The surface this binder covers lies mostly near the N terminus of its target, where helices and connecting loops display hydrophobic side chains among lysines and arginines. The target is acyl-coenzyme A thioesterase 13-like isoform X1 from Psyllidae, and the binder is a three-helix miniprotein of 73 residues. All structures and outcomes here are computed, so the binding effects may be plausible but have not been measured.

Target sequence: MLGTYLLCVSTARLCTKLKPNPERLYCKFSQQKMDIKGVSGILQKMIDHGGHDTILKKVQIVEVKDDGTCKAELHIDQEHTNIFGTLHGGYIATLVDIITSLALFAHPRQGKGVSVNLNVSYLKPAKKGDDIVIEATTSKAGRTLAYLDCKIYIKQSCELVATASHCKFIRED

Starting binder: MSEDDRDLLEEMQEFQAEMERGLRENADEMDEEELRDAREFIREHAEIVRRFEAGEATPQDAAVDFIVLMMRF

Computed backbone of the complex, before any changes:
């Protein structure tokens, strides 16, 4: 729930009292194409803020496309696992949420909005020592809704660990 | 500086001026926390504008900084 939702919430709060119009400036910035450096920069600043996002500190962005594709990699360490030594299902959901949101920043039609749903299908366990790929794509970015897809798979074998969908409400104004 | 960069700078400066005006005109309606947040936001956004105008940040750097700033407020 990274970009458009947070901007809409913050904008509404600030606009009530300061009465600026951030929409014009946001539109100018959203026209700026995001590459690996830009997306990695957003992620790094979230991590540097020091809150919950520090659990993403070992995630590396490895591919960004201007069609709203973002691919990340992670080497699974102890901190990413549940008590059974497999990749924690809640962390998988966090990866889906964040990486699909970063992918949307790379799509030309960026919108303001909030998550409507996040759906994750857990297919096979991944374990400590595995390298995984998190591949997020923007399947559709309409006027009202953005549909984001995600696959998580073992880098070496291409075996699917999880598939997911993320729907975000994109509100004009 | 390119024409596109100049246009972006003008938008950033206009937004900065709008926020500064809003604070001047509406401060009496704000509590201490709101005033602190508004002043911090305005100060941090001013630094984004300064770095961009000085050539110390690219348009993408400024976009990243603005996005993250907006997420915090």
């Amino acid at each position: 729930m990274l970009g458009t939702y947070l901007l809409c919430v913050s904008t509404a709060r600030l606009c009530t009292k300061l009465k600026p119009n951030p929409e014009r400036l946001y539109c100018k910035f959203s026209q700026q194409k995001m590459d690996i450096k830009g997306v990695s920069g957003i992620l790094q600043k979230m991590i540097d803020h020091g809150g919950h996002d520090t659990i993403l500190k070992k995630v590396q962005i490895v591919e960004v496309k201007d069609d709203g594709t973002c691919k990340a990699e992670l080497h699974i360490d102890q901190e990413h696992t549940n008590i059974f030594g497999t990749l924690h299902g809640g962390y998988i959901a966090t990866l889906v949420d964040i990486i699909t949101s970063l992918a949307l920043f790379a799509h030309p039609r960026q919108g303001k909005g909030v998550s409507v749903n996040l759906n994750v299908s857990y297919l096979k366990p991944a374990k400590k020592g595995d390298d995984i790929v998190i591949e997020a794509t923007t399947s559709k970015a309409g006027r009202t809704l953005a549909y984001l897809d995600c696959k998580i798979y073992i880098k070496q074998s291409c075996e699917l660990v999880a598939t997911a969908s993320h729907c975000k409400f994109i509100r004009e104004d | 500086m390119s024409e596109d960069d100049r246009d972006l700078l003008e938008e950033m400066q206009e937004f900065q001026a709008e926020m500064e005006r809003g604070l001047r005109e509406n401060a009496d309606e704000m509590d201490e926390e709101e005033l602190r947040d508004a002043r911090e936001f305005i100060r941090e956004h001013a630094e984004i504008v300064r770095r961009f105008e000085a050539g110390e940040a690219t348009p993408q750097d400024a976009a990243v900084d603005f996005i993250v700033l907006m997420m915090r407020f």

Each design applies its changes to the binder that is the best design so far.

Ala62Phe and Met70Val, both in helix 3, give a poorer predicted binder than the start. Ala62 sits against the target's Phe29, and Met70 against its Leu7 and Thr11. A ring may crowd the first site, or valine may fall short at the second, but the new complex is too uncertain to tell.

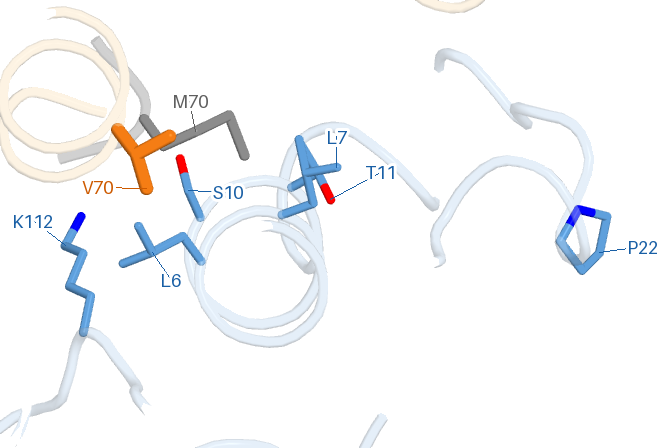
Met70Val near the target's Leu7 and Thr11, with the old side chain in gray, the new one in orange and target residues in blue. Each close-up shows one of several predicted models, with close polar atoms joined by dashes; a bond that most other predictions lack is treated as absent in the text.

With Glu11Asn and Met12Leu in helix 1, predicted binding is about the same. Neutral Asn11 gives up the salt bridge to the target's Arg24 but still touches its Lys28, while Leu12 takes over methionine's packing against target Leu25 and Phe29. A new salt bridge from the binder's Asp7 to Lys28 may offset the loss. Neither change is kept.

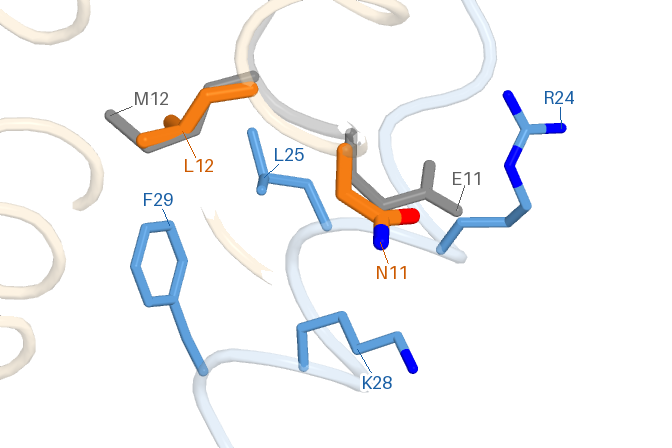
Glu11Asn and Met12Leu beside the target's Arg24, Leu25, Lys28 and Phe29.

Glu14Asp with Arg72Asn ranks level with the start. Both side chains get shorter: Asp14 loses the salt bridge to the target's Arg24, and Asn72 only grazes the target's His49, where arginine had packed. These contacts seem dispensable, and the starting design stays.

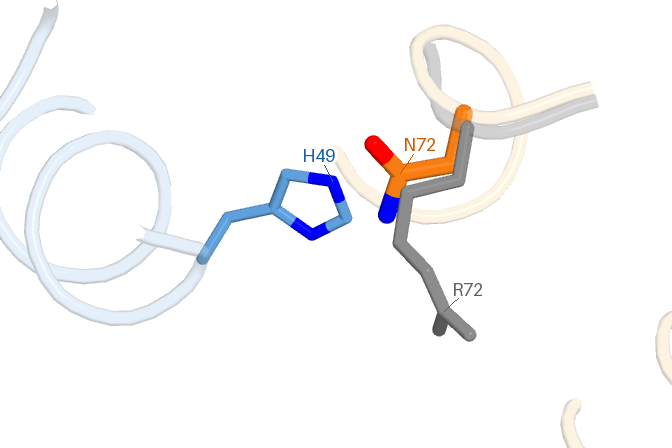
Arg72Asn next to the target's His49.

Ala38Val and Phe66Ser together are expected to hurt badly. Ala38, in helix 2, touches the target's Leu18, and Phe66, in helix 3, lies against its Leu25 and Phe29. No reliable binding mode emerges. Replacing a ring on a hydrophobic patch with a small polar group is the likelier cause, though the two changes are not separated.

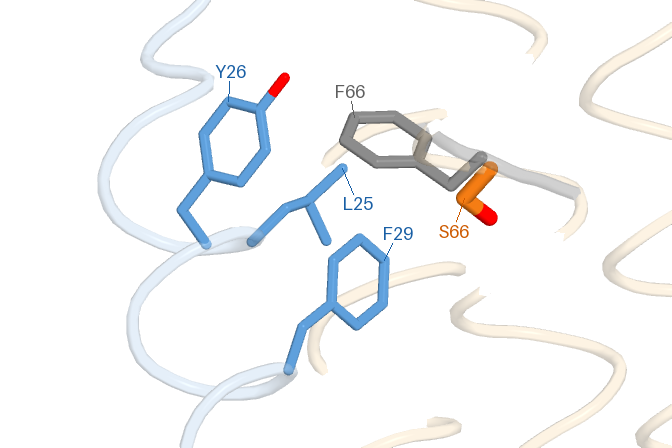
Phe66Ser beside the target's Leu25, Tyr26 and Phe29.

Combining Ala63Phe and Arg72Leu in helix 3 yields a better predicted binder. Ala63 reaches only the target's Phe29, whereas Phe63 also meets its Tyr26, Ser30 and Met34. Leu72 keeps the contact with target His49 and removes a positive charge near a basic surface. Burying more hydrophobic area at position 63 is an attractive explanation, but the credit belongs to the pair, and both changes carry forward.

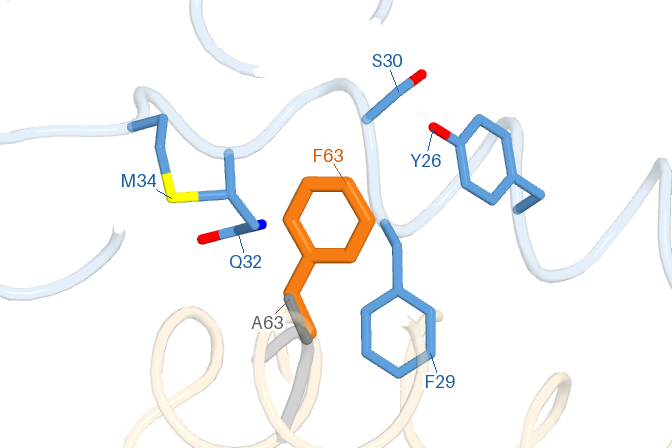
Ala63Phe among the target's Tyr26, Phe29, Ser30 and Met34.

Asp7Tyr with Phe63Val ranks far below the best design so far, and its placement on the target is uncertain. Asp7, in helix 1, merely brushes the target's Lys28. Valine is too short to span the patch from target Tyr26 to Met34 as Phe63 does, which may account for the drop, although the bulky tyrosine could contribute.

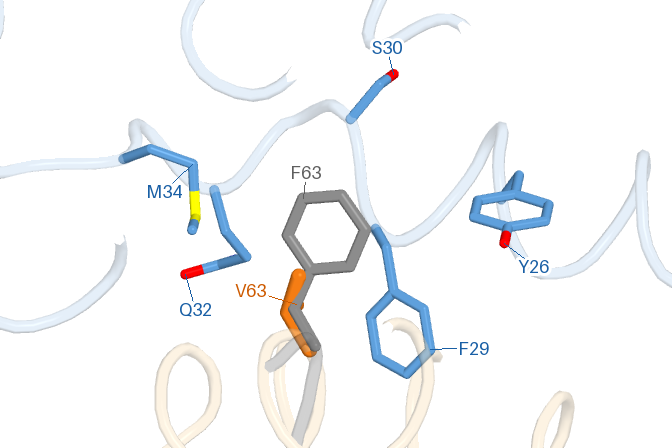
Phe63Val facing the target's Tyr26, Phe29, Ser30 and Met34.

Predicted binding is weaker after Glu11Asp and Phe73Met. Asp11 keeps the salt bridge to the target's Arg24 and adds one to Lys28. At the binder's C terminus, however, Phe73 packs against target Leu14 and makes a backbone hydrogen bond with Thr11, while Met73 makes only glancing contacts. The ring probably seats this end of the chain better than a flexible methionine.

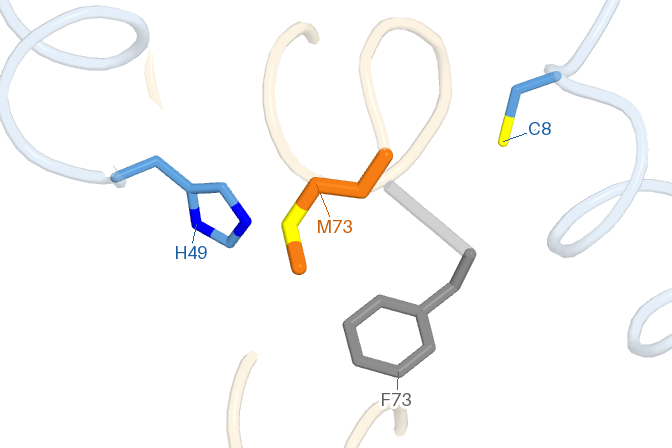
Phe73Met near the target's Cys8 and His49, with the old binder laid onto the new pose.

Glu18Ile plus Met70Lys makes a much poorer predicted binder, with no dependable model of the complex. Isoleucine cannot form the hydrogen bond that Glu18, in helix 1, makes to the backbone of the target's Asn21. Met70 only skims target Thr11 and Pro22, but lysine would put a charge in these largely nonpolar surroundings. Either change could be responsible.

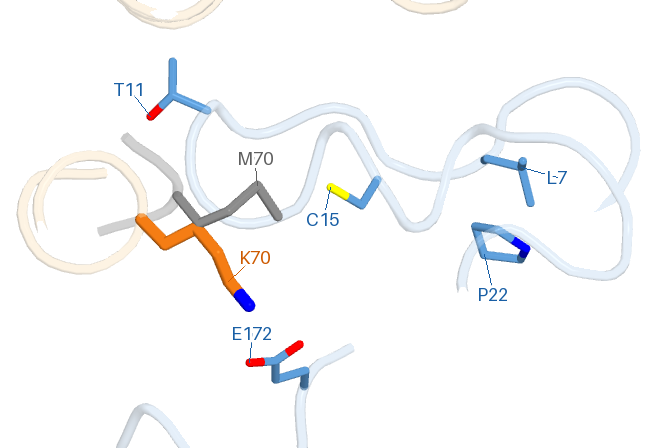
Met70Lys near the target's Leu7, Thr11, Cys15 and Pro22.

The design carrying Phe15Trp and Phe63Val ranks far lower, again without a trustworthy pose. Phe15, in helix 1, nestles against the target's Pro20, Asn21, Pro22 and Leu25, where tryptophan may be too large. Phe63Val has now accompanied two large drops with different partners, which points toward the loss of that ring without proving it.

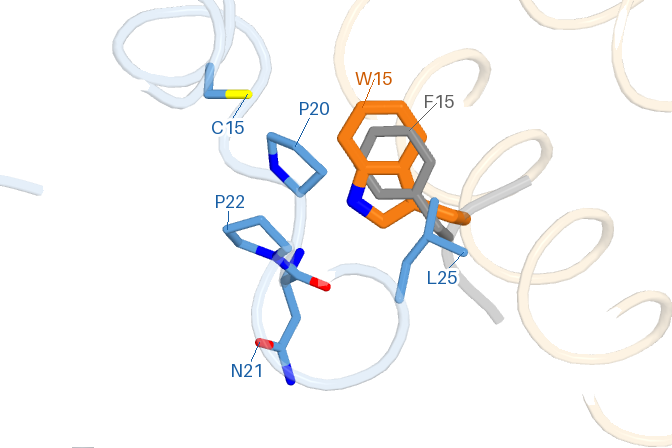
Phe15Trp against the target's Pro20, Asn21, Pro22 and Leu25.

Ala38Ile and Met71Glu are expected neither to help nor to hurt. Ile38 keeps alanine's contact with the target's Leu18 and extends to Leu14, while position 71, in helix 3, trades target Phe105 for Cys8. The binder's Met30 and Phe73 lose their contacts with those same leucines, so the packing appears simply to be redistributed. The pair is set aside.

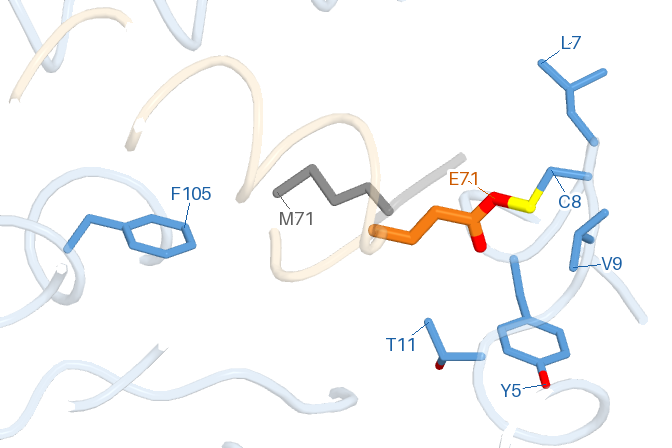
Met71Glu near the target's Cys8 and Phe105.

Glu10Ala and Met19Leu, both in helix 1, strengthen predicted binding and join the best design so far. Position 10 has no persistent target contact before or after, and Leu19 touches only the target's Pro20, where methionine also reached Leu18. The binder's Glu11 gains packing against target Arg24, but the contacts do little to explain the gain. Alanine's preference for helices may play a part.

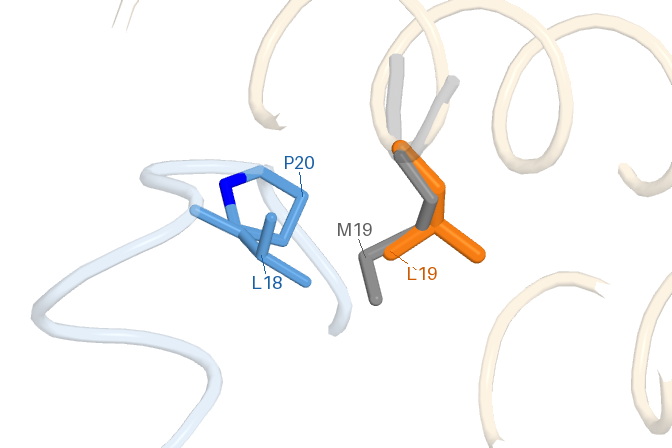
Met19Leu beside the target's Leu18 and Pro20.

Pro59Ala with Ile67Thr, in helix 3, is expected to hurt. Ala59 retains proline's contact with the target's Gln32. Ile67 packs against both Ile42 and Phe105 of the target, whereas the smaller, more polar threonine touches only Phe105. Lost hydrophobic packing is a reasonable reading, though removing proline might also alter the start of the helix.

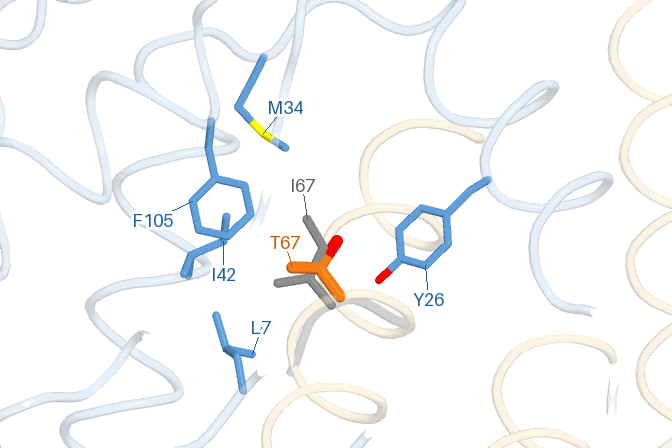
Ile67Thr near the target's Ile42 and Phe105.

Phe15Tyr and Ala38Val leave predicted binding essentially unchanged and are not kept. Tyr15 preserves most of the ring's packing and hydrogen-bonds to the backbone of the target's Pro20, while the binder's Glu18 loses its bond to target Asn21. Val38 touches target Leu18 just as alanine does. Its tolerance here casts more suspicion on Phe66Ser, its earlier partner.

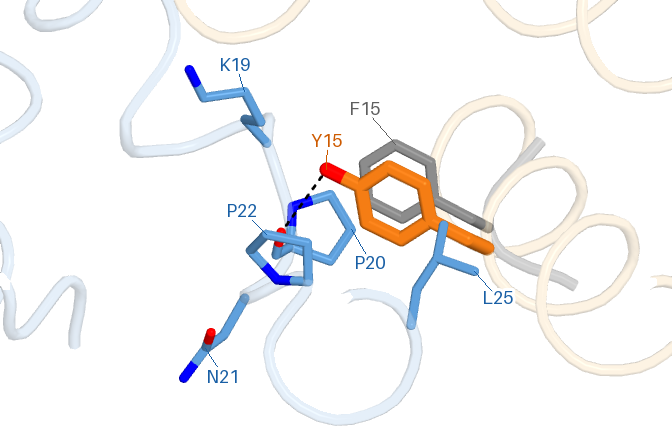
Phe15Tyr beside the target's Pro20, Asn21, Pro22 and Leu25.

Phe41Met, alone in helix 2, ranks higher and is carried forward. Both side chains pack against the target's Leu14, so the difference may lie in how a flexible chain fits there. Consistent with a small adjustment of the pose, the binder's Met12 gains contact with target Leu25, and its Gln60 and Phe73 gain hydrogen bonds to the backbone of target Asp35 and Arg13, respectively.

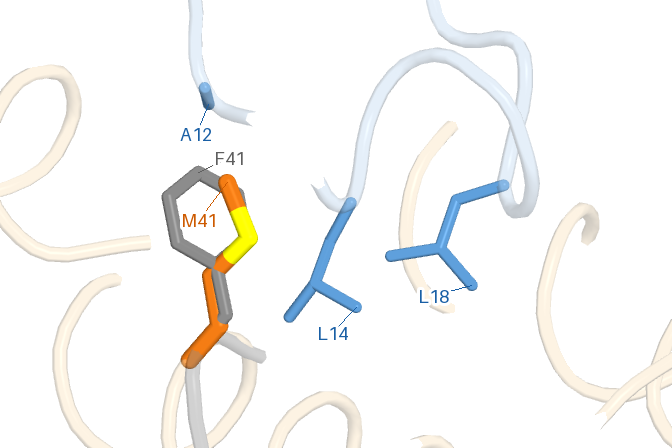
Phe41Met next to the target's Ala12, Leu14 and Leu18.

With Gln60Phe, predicted binding is far weaker. Near the start of helix 3, Gln60 hydrogen-bonds to the target's Asp35 side chain and to the backbone of Asp35 and Gly38. Phenylalanine still packs against target Met34 and Gly38 but can make none of these bonds. As this is the only change, it strongly suggests that the site needs a polar partner.

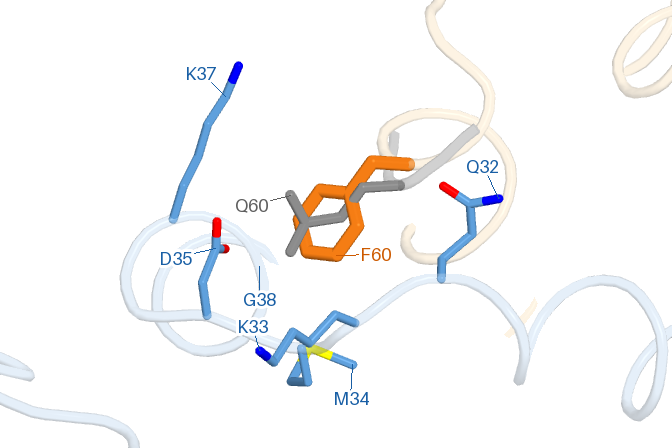
Gln60Phe beside the target's Met34, Asp35 and Gly38.

Asn26Phe, in helix 1, is about as good a predicted binder as the best design so far. Asparagine's hydrogen bond to the backbone of the target's Lys17 gives way to packing against its Leu18 and Lys19, and the binder's Glu29 also loses its bond to Lys17. The gains and losses seem to cancel, and Asn26 stays.

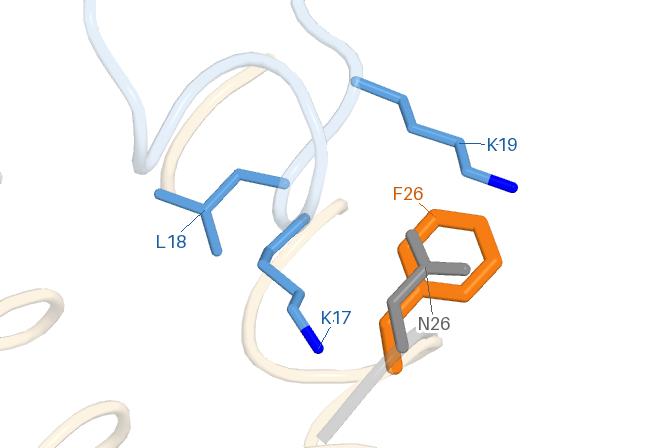
Asn26Phe near the target's Lys17, Leu18 and Lys19.

The best design overall carries Glu10Ala, Met19Leu, Phe41Met, Ala63Phe and Arg72Leu. It is a far better predicted binder than the start, with a confidently modelled interface.

Final binder: MSEDDRDLLAEMQEFQAELERGLRENADEMDEEELRDAREMIREHAEIVRRFEAGEATPQDAFVDFIVLMMLF

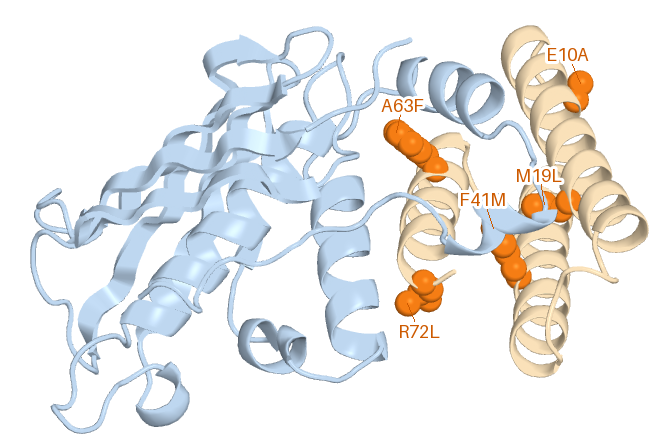
The final complex, with the target in pale blue, the binder in pale orange and side chains that differ from the start as orange spheres.

For this target, the predictions favor a hydrophobic face with well-placed polar anchors. On the binder, Phe63 and Phe66 cover the patch around target Phe29, Ile67 meets target Ile42 and Phe105, and Phe15, or tyrosine in its place, rests on the stretch from target Pro20 to Leu25. The target's Leu14 is best served by methionine at binder position 41, with Phe73 alongside. Gln60, bonded to target Asp35 and Gly38, is the clearest polar requirement, while acidic binder residues complement target Arg13, Lys17, Arg24 and Lys45. Binder positions 11, 14, 26, 38, 71 and 72 appear more forgiving.

The predictions argue most directly against a hydrophobic ring at binder position 60. With less certainty, because these changes come in pairs, they also disfavor small or polar replacements at 63, 66 and 67, losing the ring at 73, extra bulk at 62, tryptophan at 15, isoleucine at 18, and valine or lysine at 70.